# Minibinder variants against the TonB C-terminal region

The target was the C-terminal region of TonB from Sphingobacterium lactis.

Target sequence: MRKIKYLIAVLFLLQLFSLSAQTNMTVGEFEYDDIKFIVTSHESFYLIRPAESTNILANPETIDDYPTERVRELIKIDGSTDWKSYVKELSDWNQVVGRGESIIAHFRCNGNGEILSLAFSTDKSTKFRNISIGMLYKMIMDKSNLKFTSPNDMHKKMNQINFSIIYDIE

Starting binder sequence: MSPYLASLIDILKEKIKNTPNKDSPVGKLLQNALERVKKTDDEKEKERIAFEGLKKARSYKKK

The two are predicted to dock like this:
């Protein structure tokens, strides 16, 4: 004789587990503040970028027309982590915090600290919503004040300075 | 190599550099992830290994 109560309890527990593992991110296009974004799925993360972005396979860093990908270690970037405080201002912060998820911001800048491209990588189990990442993008683009320092101001001779910052959310 | 994979590798390297004891569990985990990335030929697998290594490493700060 089967006990339907045990089956219902098991199905309910499986449903609770499924809901807790759910992501609030949807693959595909979305819009925030008249900016169109694309979410794509990679093996272990979602990538979120503006649809008109040029941050895919950006040109290598150069100085005086020589590739300088290793020169970045000589460049200090002030303000590169300021965006982490904006994450805490997002409306879904209380759903995100305490889960041990991360978000990575991918910057491509010119030598004057202007952001040419900005994209994000999240866990596939992220509780960030598409709209919240759109808001984060806008806050960073509106508020960032990046400052580069290097020997002999070499950063001013560079057409691209690429870097990424991970925020490991507790 | 995609810029996103390059970014993950750079973050791995930076976390290794900033780990005071390279022989700690987290230090060994990070170095192992970077070495497996180097030995793997497939870019999607490199991305998986790098990202999962970073994910595992962040739990060690809670001990």
């Amino acid at each position: 004789m089967r006990k339907i109560k045990y089956l219902i309890a098991v199905l309910f527990l499986l449903q609770l587990f499924s809901l807790s593992a759910q992501t609030n991110m949807t693959v595909g296009e979305f819009e925030y503040d008249d900016i169109k974004f694309i979410v794509t799925s990679h093996e272990s993360f979602y990538l979120i970028r503006p649809a008109e972005s040029t941050n895919i396979l950006a040109n290598p860093e150069t100085i005086d027309d020589y590739p300088t990908e290793r020169v970045r270690e000589l460049i200090k970037i002030d303000g590169s982590t300021d965006w982490k405080s904006y994450v805490k201002e997002l409306s879904d912060w209380n759903q995100v915090v305490g889960r041990g998820e991360s978000i990575i911001a991918h910057f491509r800048c010119n030598g004057n600290g202007e952001i040419l491209s900005l994209a994000f990588s999240t866990d596939k189990s992220t509780k960030f919503r598409n709209i919240s990442i759109g808001m984060l993008y806008k806050m960073i683009m509106d508020k960032s004040n990046l400052k580069f320092t290097s020997p002999n101001d070499m950063h001013k001779k560079m057409n691209q300075i690429n870097f990424s910052i991970i925020y490991d959310i507790e | 190599m995609s810029p996103y994979l390059a970014s993950l590798i750079d973050i791995l390297k930076e976390k290794i550099k900033n780990t005071p004891n390279k022989d700690s569990p987290v230090g060994k985990l990070l170095q192992n992830a970077l070495e497996r990335v180097k030995k793997t030929d497939d870019e999607k697998e490199k991305e998986r290994i790098a990202f999962e290594g970073l994910k595992k490493a962040r739990s060690y700060k809670k001990k």

Nothing was tested in the laboratory: all structures and binding effects are model predictions.

## 1. Positions 4 and 48

Changing binder tyrosine 4 to phenylalanine and arginine 48 to asparagine left predicted affinity about level, so the parent sequence stayed. Phe4 kept the contacts with target Leu47 and His106 and added Ala119, suggesting that the hydroxyl was dispensable. Asn48 still lay against target Glu43 and hydrogen-bonded to Ser44, while binder Ser7 lost its bond to target His106.

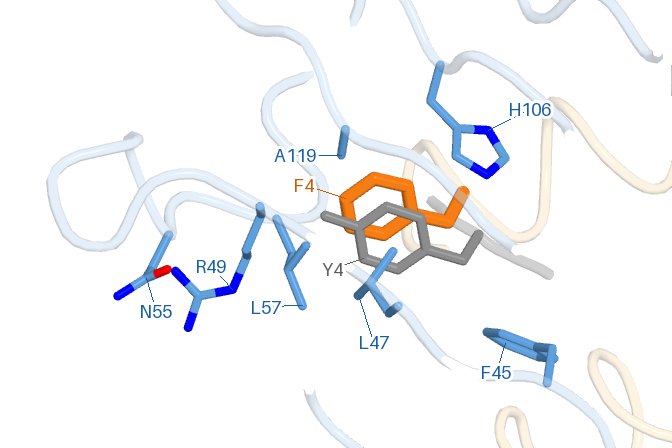
Tyrosine 4 to phenylalanine near target Leu47, His106 and Ala119, with the old side chain gray, the new one orange and target residues blue. Only one of the repeated predictions is pictured each time, with dashes for its possible hydrogen bonds; the text follows the consensus of the predictions, so the two can differ.

## 2. Positions 4 and 52

With binder tyrosine 4 changed to arginine and glutamate 52 to isoleucine, predicted affinity fell sharply, and the variant was dropped. No reliable complex emerged. A charged side chain may suit the ring's place against target Leu47 and His106 poorly, but the edit at Glu52, which had only grazed target Ser44, could also have contributed.

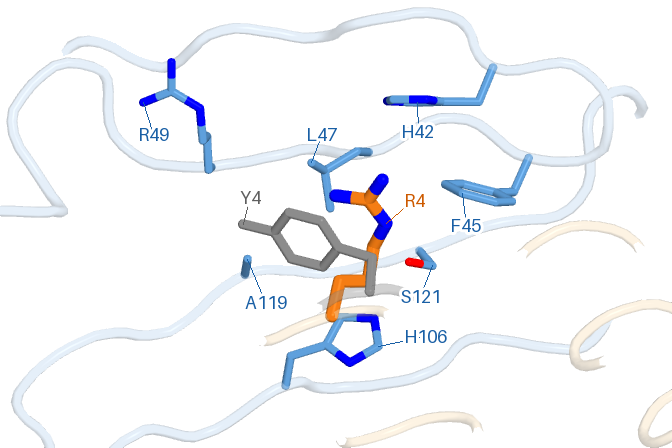
Tyrosine 4 to arginine, with target Leu47, His106 and Ala119.

## 3. Position 62

Editing binder lysine 62 to arginine made little difference to computed binding and was not kept. Both side chains are positively charged, and neither held a lasting contact with the target.

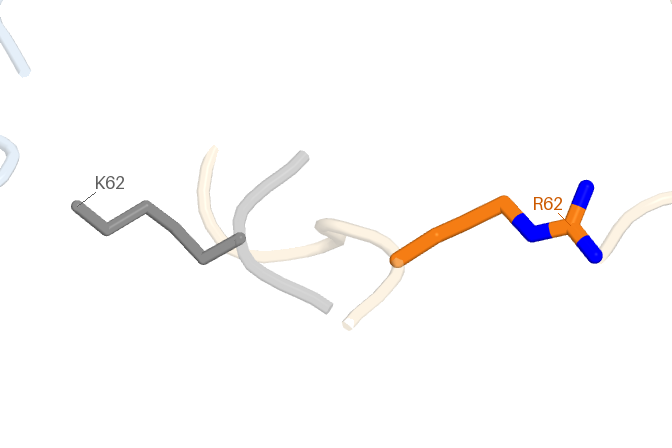
Lysine 62 to arginine, with the old binder overlaid on the new pose and no target residue close enough to draw.

## 4. Position 58

A variant changing binder arginine 58 to tyrosine matched the parent sequence in silico and did not replace it. Arg58 had formed a salt bridge with target Asp123 and hydrogen bonds to Ser102 and the Gly100 backbone. Tyr58 instead rested on target Gly100 and Asp168 and bonded to the Ile169 backbone. Binder Lys55 took over the bonds to Gly100 and Ser102, perhaps compensating.

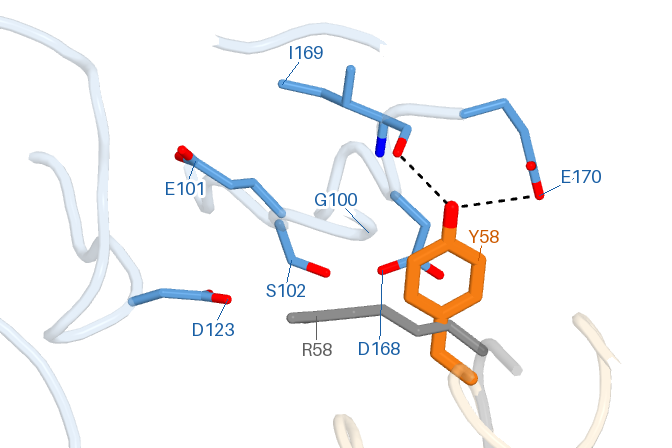
Arginine 58 to tyrosine, with target Gly100, Ser102, Asp123, Asp168 and Ile169.

## 5. Positions 61 and 62

Together, binder lysine 61 to alanine and lysine 62 to arginine were predicted to boost binding, and this variant became the parent sequence. Position 61 had no persistent target contact before or after, and Arg62 only brushed target Glu170, so the contacts did not explain the gain. Since Arg62 alone had been neutral, Ala61 or the combination probably mattered.

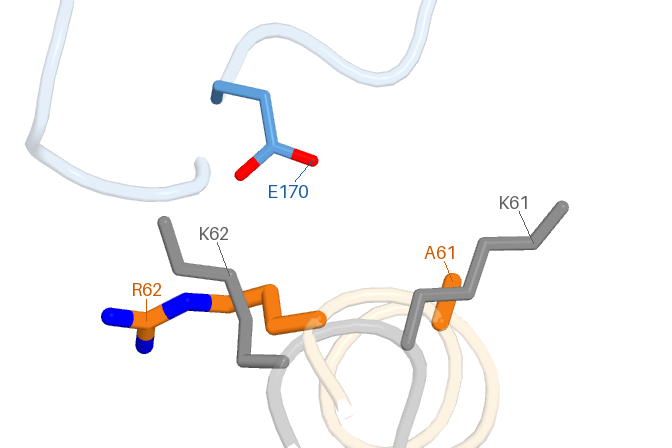
Lysine 61 to alanine and lysine 62 to arginine, with target Glu170.

## 6. Positions 47 and 58

Computed binding went down steeply when binder glutamate 47 was changed to aspartate and arginine 58 to lysine, and both edits were discarded. The shorter Asp47 still touched target Phe45 but lost the hydrogen bond to His42. Lys58 made several hydrogen bonds but no salt bridge to target Asp123. Tyr58 had lacked that bridge without penalty, which cast some suspicion on Asp47, although neither edit was isolated.

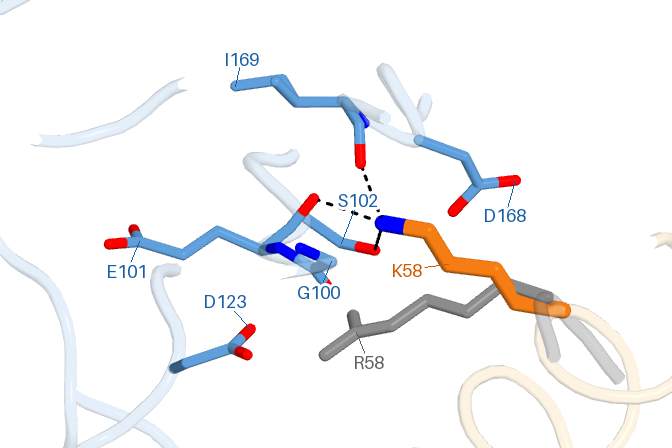
Arginine 58 to lysine, with target Gly100, Glu101, Ser102, Asp123 and Ile169.

## 7. Positions 51 and 52

The variant changing binder phenylalanine 51 to histidine and glutamate 52 to alanine scored far below the parent sequence in silico and was set aside. Phe51 had spanned target Ser44, Phe45, Ile104 and Asp123, whereas the smaller, more polar His51 reached only the first two. Reduced hydrophobic packing was a plausible cause, though Ala52 also gave up a faint contact with target Ser44, and binder Glu47 lost its bond to target His42.

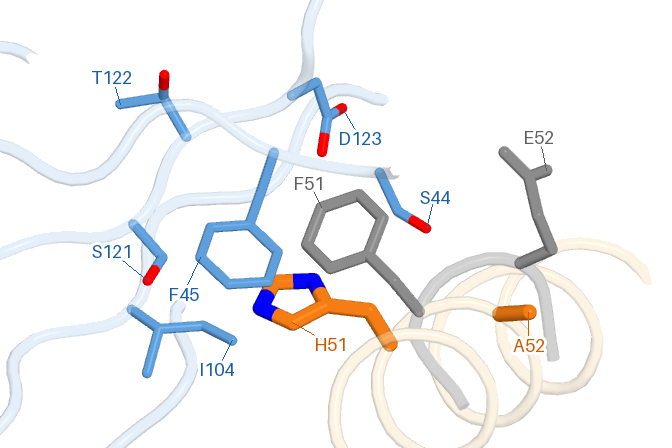
Phenylalanine 51 to histidine and glutamate 52 to alanine, with target Ser44, Phe45, Ile104 and Asp123.

## 8. Positions 15 and 47

Changing binder lysine 15 to histidine and glutamate 47 to proline was predicted to diminish binding greatly, so the parent sequence stood. The variant could not be placed reliably on the target. Histidine, short and mostly uncharged, would poorly replace the Lys15 salt bridge to target Asp168. Proline could distort the third helix, where Glu47 had met target His42 and Phe45.

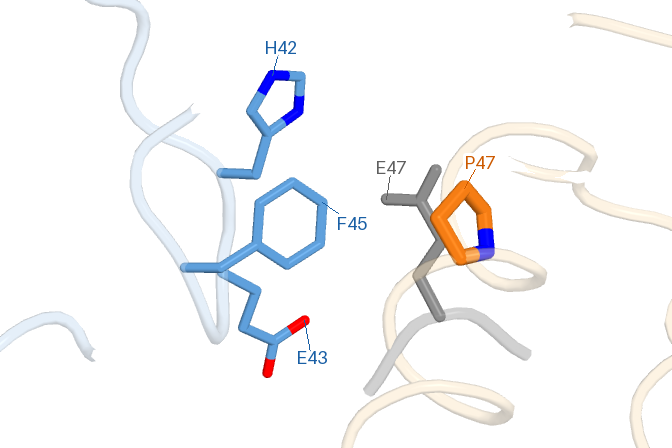
Glutamate 47 to proline, with target His42, Glu43 and Phe45.

## 9. Positions 15 and 62

Predicted affinity fell heavily with binder lysine 15 changed to leucine and arginine 62 to tryptophan, and neither edit was retained. The binding pose was again uncertain. Leucine cannot form a salt bridge with target Asp168, while Arg62 had made only marginal contact with target Glu170. Both variants lacking Lys15 thus pointed to a role for its charge, but each carried a second edit.

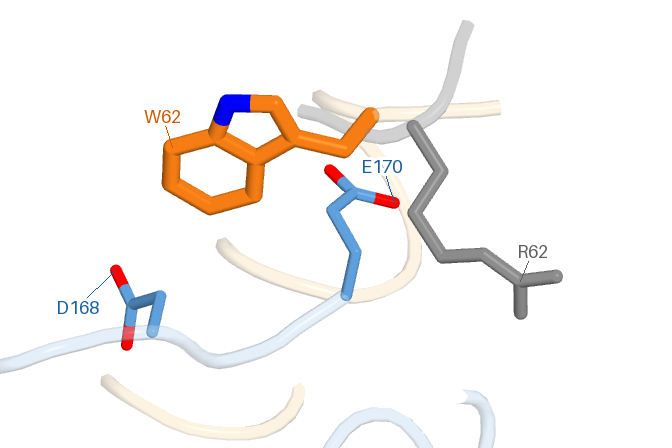
Arginine 62 to tryptophan, with the variant overlaid on the earlier pose near target Asp168 and Glu170.

## 10. Position 54

Binder leucine 54 to isoleucine left computed binding essentially unchanged and was not adopted. The side chain remained hydrophobic, but its packing against target Ile166 thinned to a glancing touch. New contacts, from binder Leu8 to target Phe45 and from binder Lys55 to target Gly100 and Ser102, may have offset this.

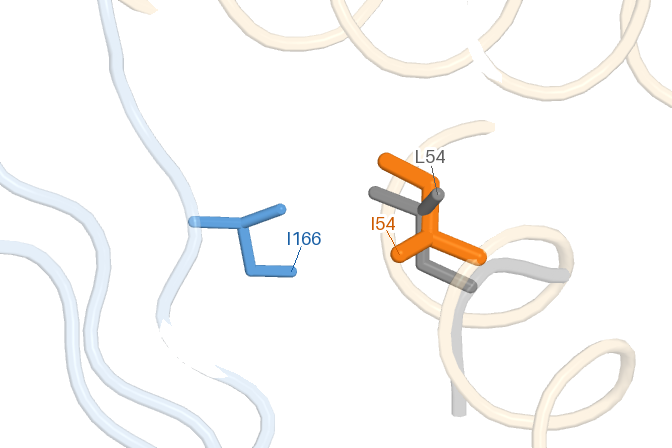
Leucine 54 to isoleucine, with target Ile166.

## 11. Positions 28 and 44

With binder lysine 28 changed to arginine and lysine 44 to glutamate, the variant underperformed the parent sequence in silico and was dropped. Neither lysine had engaged the target consistently, nor did Arg28. Glu44 just reached target Glu43, so repulsion between like charges was a possible explanation.

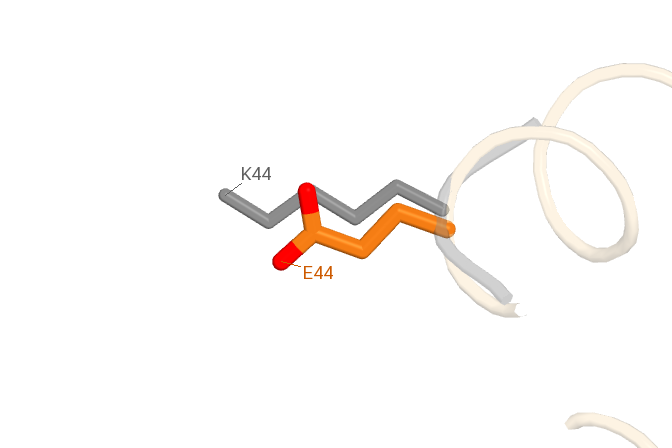
Lysine 44 to glutamate, with no target residue close enough to draw.

## 12. Position 8

Predicted affinity rose when binder leucine 8 was changed to phenylalanine, giving a new parent sequence. Leu8 had only skimmed target Phe45 and Ile104, whereas Phe8 packed against both and reached Ser121. The larger ring apparently filled spare room on this hydrophobic patch. Binder Lys15 also gained contact with target Ile166, although binder Glu47 lost its hydrogen bond to target His42.

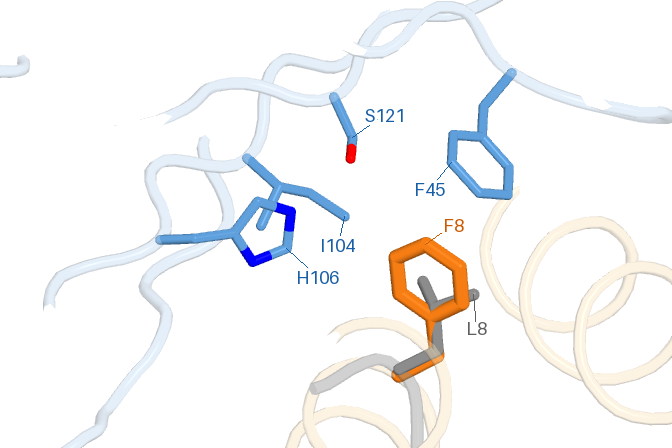
Leucine 8 to phenylalanine, with target Phe45, Ile104 and Ser121.

## 13. Position 51

Editing binder phenylalanine 51 to asparagine sent computed binding far down, and the parent sequence was kept. The small polar residue touched only target Ser44, abandoning Phe45, Ile104 and Asp123. Binder Phe8, Asp10 and Lys15 also lost their respective contacts with target Ser121, Arg72 and Ile166. This single edit suggested that a large ring at position 51 supported the wider interface.

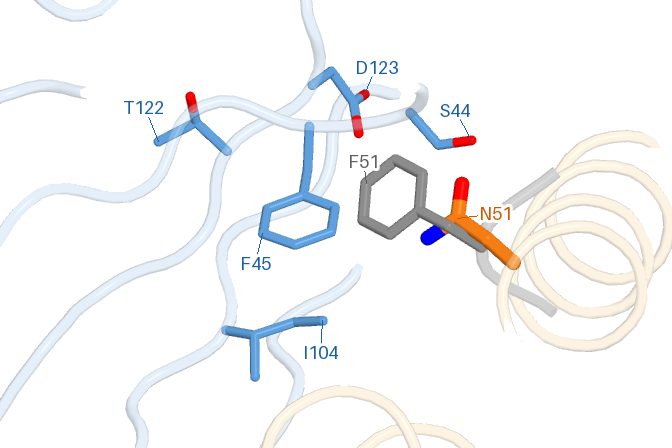
Phenylalanine 51 to asparagine, with target Ser44, Phe45, Ile104 and Asp123.

## 14. Positions 51 and 60

The variant changing binder phenylalanine 51 to tyrosine and tyrosine 60 to glutamate outperformed the parent sequence in silico and replaced it. Tyr51 preserved the packing on target Ser44, Phe45 and Ile104 and added hydrogen bonds to the side chain and backbone of Asp123. Position 60 made no stable target contact in either form. The new bonds might have helped, but the pairing left the credit unassigned.

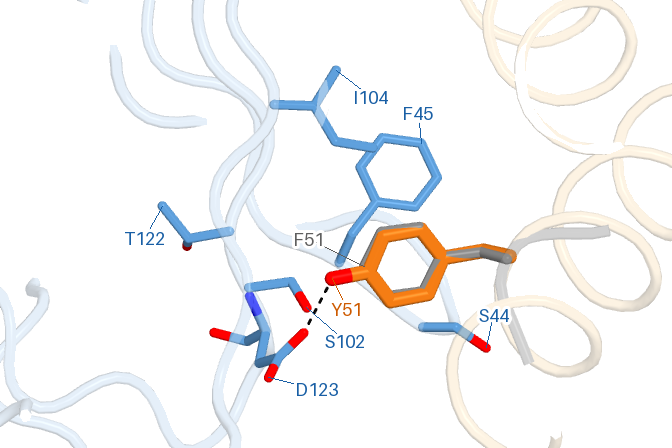
Phenylalanine 51 to tyrosine, with target Ser44, Phe45, Ile104 and Asp123.

## 15. Positions 23 and 51

Changing binder aspartate 23 to glutamate and tyrosine 51 to phenylalanine barely moved predicted affinity, so the parent sequence remained. Loop position 23 had no regular target contact with either residue. Phe51 kept the packing but lost both hydrogen bonds to target Asp123. The ring therefore seemed to matter more than the hydroxyl, and Glu60 may have contributed to the preceding gain.

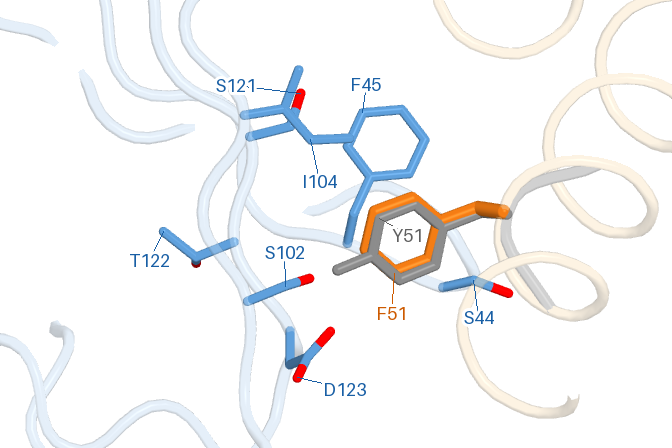
Tyrosine 51 to phenylalanine, with target Ser44, Phe45, Ile104 and Asp123.

## 16. Position 47

Binder glutamate 47 to tryptophan was predicted to diminish binding severely and was rejected. Trp47 packed against target His42 and Phe45, which Glu47 by then scarcely touched, and binder Arg58 gained a salt bridge to target Asp168. These added contacts did not account for the loss. Since aspartate and proline had also appeared in much poorer variants, glutamate's combination of length, charge and helix compatibility may have mattered.

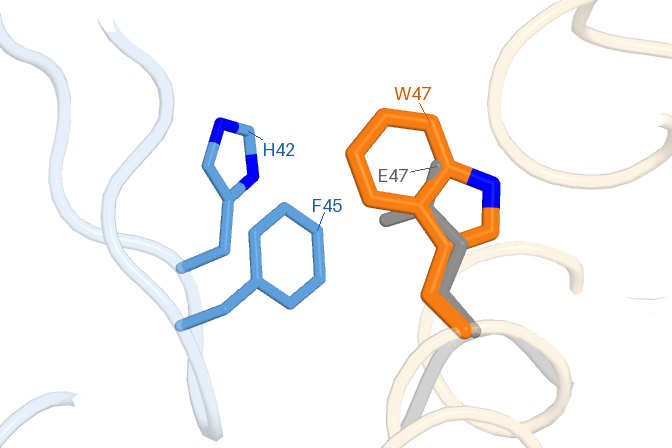
Glutamate 47 to tryptophan, with target His42 and Phe45.

## Final design and target preferences

Variant 14 was the best overall, scoring far above the starting binder in silico with a confidently modelled interface. It carried five edits: leucine 8 to phenylalanine, phenylalanine 51 to tyrosine, tyrosine 60 to glutamate, lysine 61 to alanine and lysine 62 to arginine.

Final binder sequence: MSPYLASFIDILKEKIKNTPNKDSPVGKLLQNALERVKKTDDEKEKERIAYEGLKKARSEARK

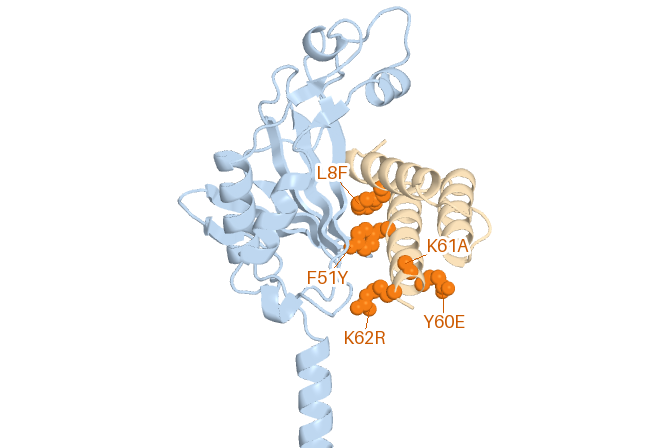
The final complex, with the target pale blue, the binder pale orange and side chains that differ from the start as orange spheres.

The predictions favored covering the hydrophobic patch at target Phe45 and Ile104 with two binder rings: phenylalanine at position 8, and phenylalanine or tyrosine at 51. They also supported an aromatic residue at binder position 4 against target Leu47 and His106, lysine at 15 opposite target Asp168, and glutamate at 47. Binder Ile11 packed against target Ile104 and Ile166, Ser7 bonded to target His106 and Ser164, and Asp10 paired with target Arg72, but none of the three was varied. Binder position 58 accepted arginine or tyrosine, and 54 leucine or isoleucine.

The clearest predicted liabilities were a small polar residue at binder position 51 and tryptophan at 47. With less certainty, because the edits were paired, the predictions also argued against arginine at binder position 4, loss of the positive charge at 15, aspartate or proline at 47, and an acidic residue at 44 near target Glu43.